The target is a peptidase C39-like domain-containing protein from Acidithiobacillus.

Target sequence: MHKYQGSLDGLCGPYAVVNAFHLLGCDDEVLEDIFKVACQSPVRSRWPDLLWEGTGLGDLQRMIRSVMKLPCIDTSDLKVVYPFLNNNYVNTKNYWEHFCGFTDNERFKCGILGLHSPGEHWIVFKREGRLIEFYDSSPKRPRIRKRIRSIDAAGRRRKPANWLVEPRETILFQSRS

Starting binder: SRFLEAVRRIKAMKIKNFQLVWALAYGFGLPEEDNKVVESLARQGKYKEAYDFIENFLEEEEQ

Predicted structure:
Amino acid sequence: MHKYQGSLDGLCGPYAVVNAFHLLGCDDEVLEDIFKVACQSPVRSRWPDLLWEGTGLGDLQRMIRSVMKLPCIDTSDLKVVYPFLNNNYVNTKNYWEHFCGFTDNERFKCGILGLHSPGEHWIVFKREGRLIEFYDSSPKRPRIRKRIRSIDAAGRRRKPANWLVEPRETILFQSRS
Amino acid sequence: SRFLEAVRRIKAMKIKNFQLVWALAYGFGLPEEDNKVVESLARQGKYKEAYDFIENFLEEEEQ
């Protein structure tokens, strides 16, 4: 695994977009084009600082929008949903209940979550029953499986080892059909 | 400039990753023909040469 340290490399956002489209079935040649388009999509003033500061949700929205316009990708049956942009949940438990409602759906394919702990990070996921299977920026290393109950959302971690996600930073890829 | 400082900082770290080279070229908005040169150098594993190319491009723009 190459060492893209958080202090140096804020490219976890572009990589998360690439990895999401890999899970959606894009082959290696298309993934290279996706990475290039993703890097070109943020507003120019975000560079060079995003190399160290990373990408925000707005950057990812622009990346995904641009990638979905690529002629080499058939996105006619693809829908992207940002279900929590308006803080439409009343607490952490309510967030996960709604999250499961969206992701237990047969149309759900994969998604991207923003982690705030153990560090600021964008990570790709799929559902496997009551587990979430995560795919880090490195597709060669390891699939991380966690029970939803072991992940805290918004606020503070209940245990030091728990991951903390930001509910507003929830991106879902679904089939339209 | 901030772009030039960023490239010089990354060069000093001697990072050997072609996606980082591509991110610099595409994110900084080099012209298409220059991006193809950078891409070719990175595919050959010539990372120092790719970073040098980007740096030289940025230096010339500032003149």

All structures and changes in binding described here are a computational model's predictions, not experimental observations.

The first design combined p.Ile10Trp/p.Glu39Arg. In helix 1 of the binder, Ile10 grazed target Leu51; in helix 3, Glu39 formed a salt bridge with target Lys36 but lay near the like-charged target Glu32. It scored far below the starting baseline, and the binder could not be placed reliably. Either the added bulk or the reversed charge beside Lys36 may have been responsible.

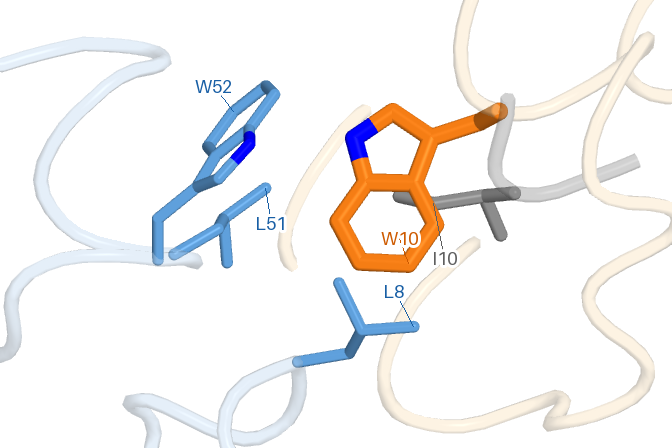
Close-up of p.Ile10Trp by target Leu8, Leu51 and Trp52, with the old side chain gray, the new one orange and target residues blue. Throughout, dashed lines are the polar contacts of just the one model drawn; the text follows the consensus of the predictions, so the two can differ.

The substitution p.Phe28Val replaced a helix 2 ring that lay against target Trp47, Pro48 and Leu51 while its backbone hydrogen-bonded to Arg44. This design also scored far below the baseline, with no dependable binding mode. Valine is hydrophobic but probably too short to cover that patch.

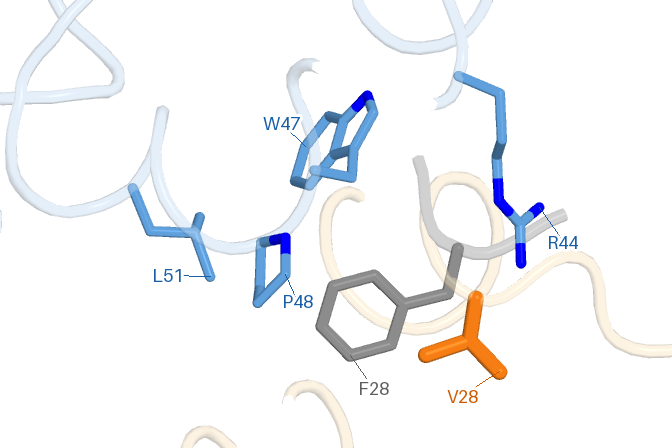
Position 28 in p.Phe28Val, with target Arg44, Trp47, Pro48 and Leu51.

Next, p.Leu24Glu/p.Phe28Glu changed the same ring along with Leu24, which also touched target Leu51. The pair scored below the baseline. The binder docked differently, with Glu24 forming a salt bridge to target Lys79, and Glu28 a salt bridge to Arg176 and a backbone hydrogen bond to Arg65. The original nonpolar patch presumably disfavored buried carboxylates.

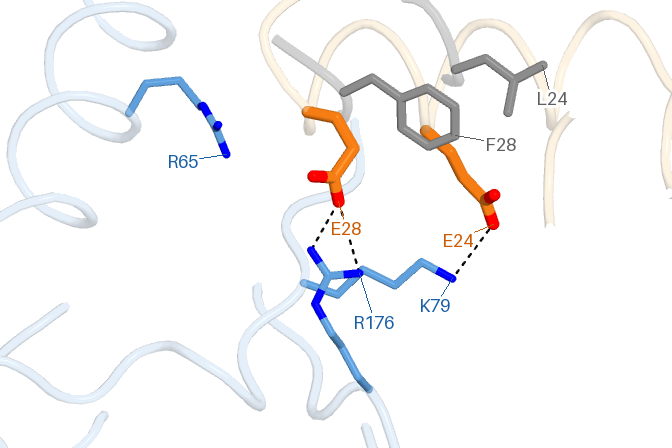
Target Arg65, Lys79 and Arg176 around p.Leu24Glu/p.Phe28Glu, with the old binder overlaid on the new pose.

In p.Asn17Met/p.Phe28Asn, the Phe28 ring was exchanged together with a loop residue that only brushed target Tyr4 and Tyr15. The design scored far below the baseline and had no trustworthy pose. Losing the ring is a plausible cause, given the valine result, although Met17 may have contributed.

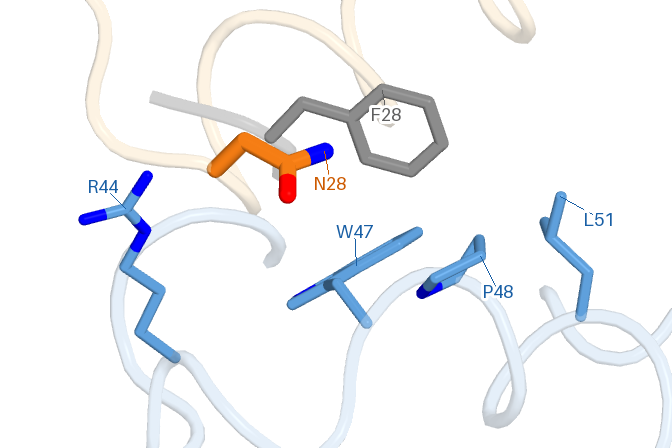
The p.Phe28Asn substitution beside target Arg44, Trp47, Pro48 and Leu51.

With p.Gln19Arg/p.Phe28Trp, the Phe28 change was paired with one at Gln19, which rested on target Tyr15 and Phe35 from helix 2. This scored below the baseline. Arg19 retained both aromatic neighbors, but Trp28 kept only the backbone bond to Arg44. Binder Leu24 also lost target Leu51, and binder Phe3 lost Arg44. The larger ring may have fitted poorly, though it was not tested alone.

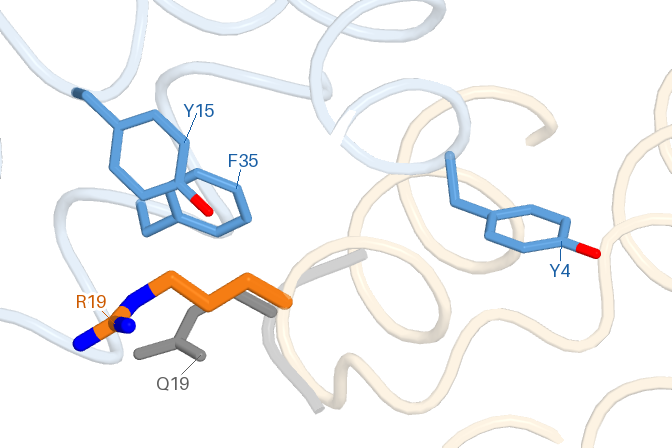
View of p.Gln19Arg with target Tyr4, Tyr15 and Phe35.

On its own, p.Asn17Trp enlarged the loop residue that skimmed target Tyr4 and Tyr15. It scored below the baseline, and the binder's placement became uncertain. There may be too little room here for an indole.

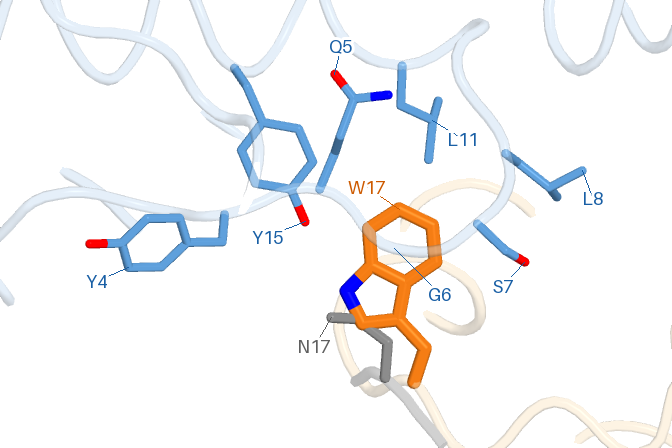
The p.Asn17Trp substitution among target Tyr4, Gln5, Gly6, Ser7, Leu8, Leu11 and Tyr15.

At the same lightly engaged position, p.Asn17Asp added a charge with little change in size. The design scored about level with the baseline and was not kept. Asp17 touched target Gly6 and hydrogen-bonded to the backbone and side chain of Ser7. Binder Gly27 gained a backbone bond to target Arg44, while Gln19 lost target Phe35. A small polar residue apparently fitted without any net benefit.

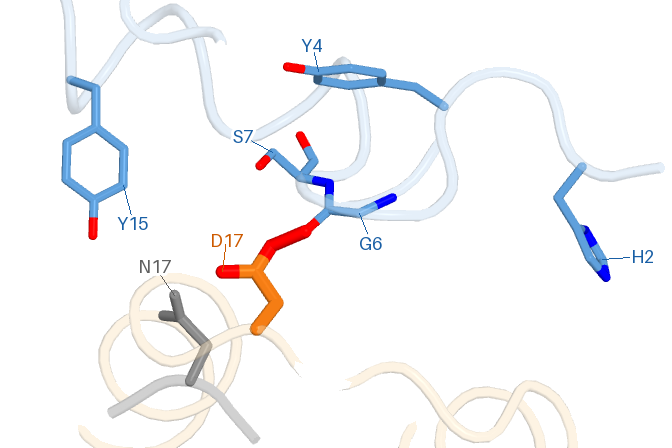
Position 17 in p.Asn17Asp, with target His2, Tyr4, Gly6, Ser7 and Tyr15.

In helix 3, p.Asn35Gln lengthened a residue that had no consistent contact with the target. It scored far above the baseline and replaced it. Gln35 hydrogen-bonded to target Lys36, whose salt bridge switched from binder Glu39 to binder Glu32. Binder Ile10 gained target Trp52 and Tyr26 gained Cys39, while Trp22 lost Phe35 and Lys36. The extra methylene probably brought the amide within reach of the lysine, and the surrounding adjustments may have helped.

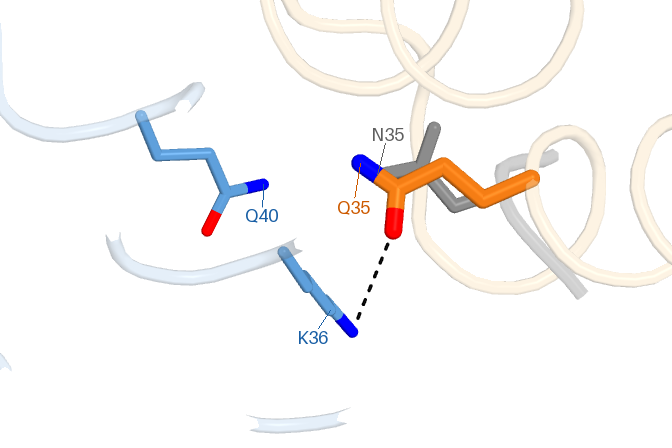
Close-up of p.Asn35Gln with target Lys36 and Gln40.

On this new baseline, p.Gln19Leu put a nonpolar side chain where glutamine had met target Tyr15 and Phe35. It scored much the same and was set aside. Leu19 kept both contacts and added target Glu32, but the pose shifted. Binder Phe3, Asn17 and Phe18 gained contacts, while helix 1 lost some with target Trp47 and Pro48, so gains and losses may have cancelled.

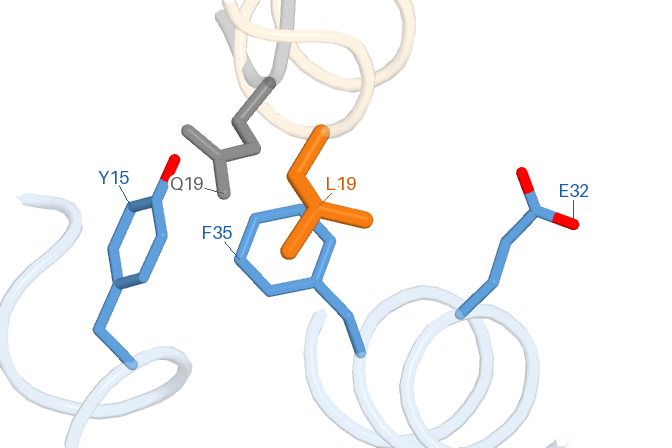
The p.Gln19Leu substitution beside target Tyr15, Glu32 and Phe35.

The design p.Arg2Trp/p.Gly27Ile altered Arg2, which touched target Pro48 and formed a salt bridge with Asp49, and Gly27, which lay just within reach of target Cys39, Arg44 and Trp47. It scored far below the baseline, with no reliable pose. The lost charge pair, crowding at position 27, or both could explain this.

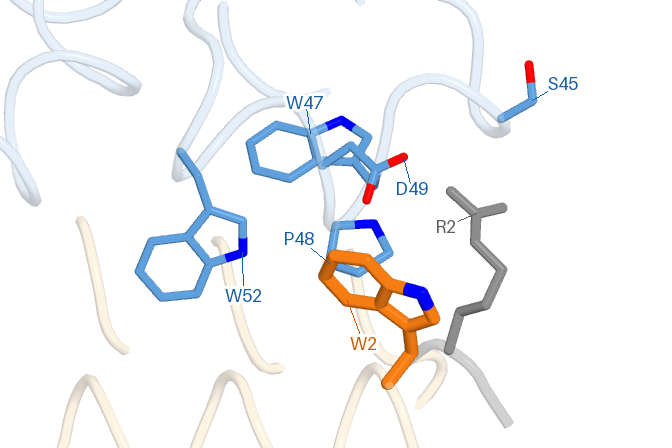
View of p.Arg2Trp with target Ser45, Trp47, Pro48, Asp49 and Trp52.

In helix 2, p.Tyr26Gln removed a ring that spanned target Phe35, Lys36, Cys39 and Gln40. The result scored far below the baseline. Gln26 still touched Lys36 and Cys39 and hydrogen-bonded to Gln40, and binder Trp22 regained Phe35 and Lys36. However, binder Glu32 and Gln35 both lost their bonds to Lys36. The ring probably supplied broad packing and helped position that lysine.

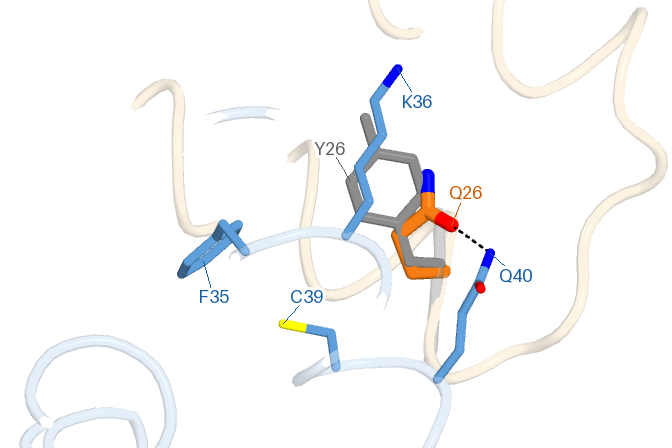
Position 26 in p.Tyr26Gln, with target Phe35, Lys36, Cys39 and Gln40.

Then p.Phe18Lys/p.Gln19Leu changed two helix 2 neighbors: Phe18, which had no lasting target contact, and Gln19, which lay on target Tyr15 and Phe35. This design scored above the baseline, and both substitutions were carried forward. Lys18 formed a salt bridge with target Glu32, and Leu19 kept the aromatic contacts. Because Leu19 alone had been neutral, the new charge pair is the likelier source of the gain, though the two may have acted together.

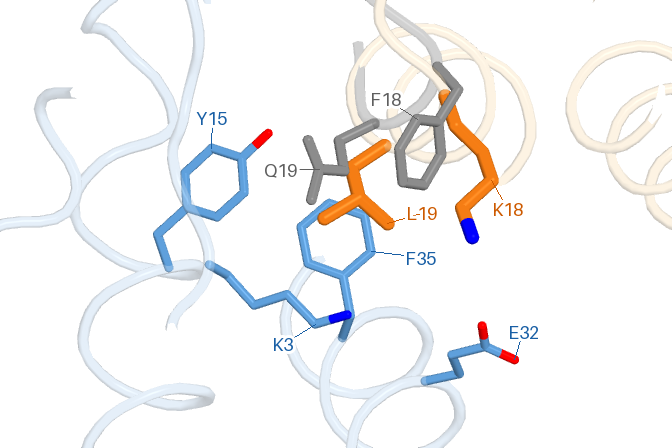
The p.Phe18Lys/p.Gln19Leu pair with target Lys3, Tyr15, Glu32 and Phe35.

The substitution p.Gly27Asp added a side chain where glycine had skirted target Cys39, Arg44 and Trp47. It scored far below the baseline. Asp27 pressed against Cys39 and Trp47 and made a backbone bond to Arg44. Despite a few new contacts elsewhere, binder Tyr26 lost target Phe35 and Cys39, and Ala23 lost Leu11. A carboxylate in this tight, largely nonpolar space probably disturbed the seating of helix 2.

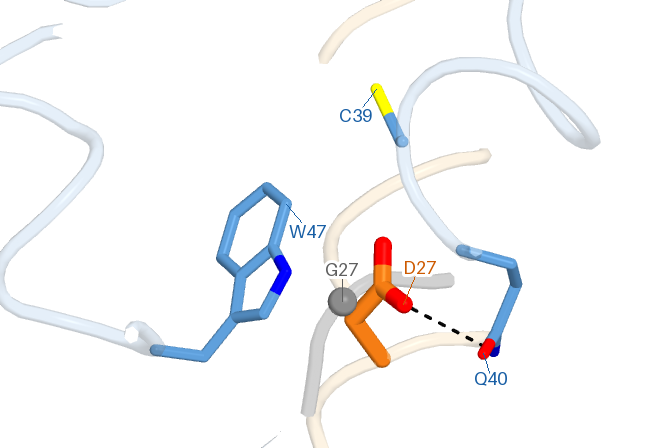
Close-up of p.Gly27Asp with target Cys39, Gln40 and Trp47.

In helix 3, p.Glu32Thr replaced the binder's salt-bridge partner for target Lys36. The design scored on a par with the baseline, which stayed in place. Thr32 made no persistent contact, while binder Met13 picked up target Leu8. The salt bridge seemed dispensable, perhaps because Gln35 still engaged the lysine.

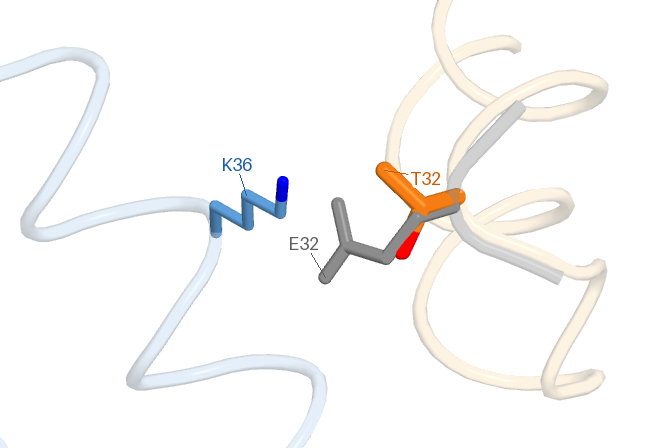
The p.Glu32Thr substitution near target Lys36.

With p.Leu20Ile/p.Glu32Leu, that glutamate was changed alongside binder Leu20, which rested on target Leu8. Again the design scored about even and was not adopted. Ile20 preserved the Leu8 contact, as suits a similar aliphatic residue, and Leu32 only grazed Lys36, consistent with the bridge mattering little.

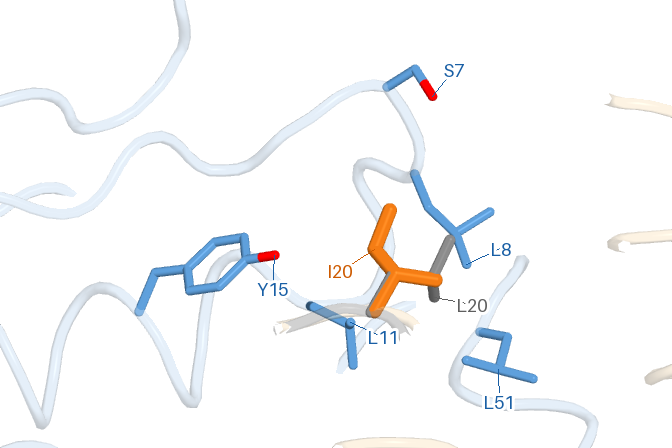
View of p.Leu20Ile with target Ser7, Leu8, Leu11, Tyr15 and Leu51.

The substitution p.Leu19Gly removed the side chain lying against target Tyr15 and Phe35. It scored close to the baseline and was not retained. Gly19 had only faint contact with those rings and Leu11, suggesting that packing here contributed little to predicted binding.

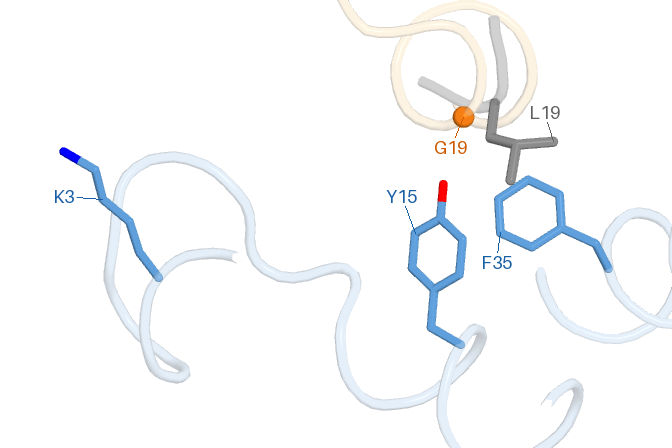
Position 19 in p.Leu19Gly, with target Lys3, Tyr15 and Phe35.

The best design overall was p.Phe18Lys/p.Gln19Leu/p.Asn35Gln, which scored far above the starting binder and had a confidently predicted interface.

Final binder: SRFLEAVRRIKAMKIKNKLLVWALAYGFGLPEEDQKVVESLARQGKYKEAYDFIENFLEEEEQ

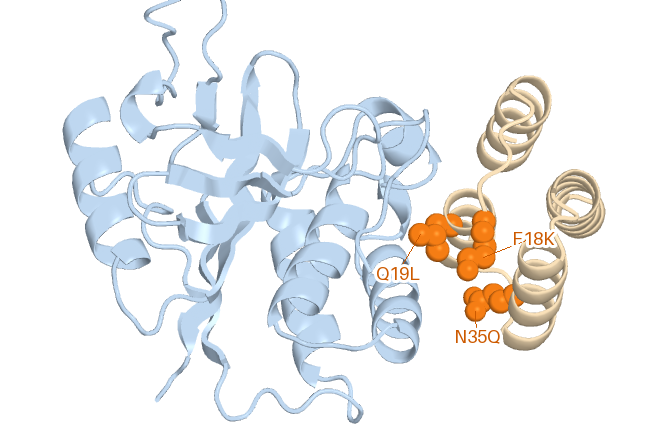
The final complex, with the target pale blue, the binder pale orange and the side chains that differ from the start as orange spheres.

For this target, the predictions favor an interface carried by binder helix 2, with Phe28 covering target Trp47, Pro48 and Leu51, Tyr26 spanning Phe35, Lys36, Cys39 and Gln40, and glycine between them. They also favor two long polar side chains on the binder: Gln35 to reach target Lys36 and, less certainly, Lys18 to pair with target Glu32. Binder Arg2, Ile10 and Leu24 are reasonable to keep, though none was changed alone. Binder positions 19 and 32 appear tolerant, and position 20 accepted isoleucine. The predictions argue against shrinking either key ring, placing bulk at position 17, or bringing acidic side chains into the nonpolar contacts around positions 24, 27 and 28.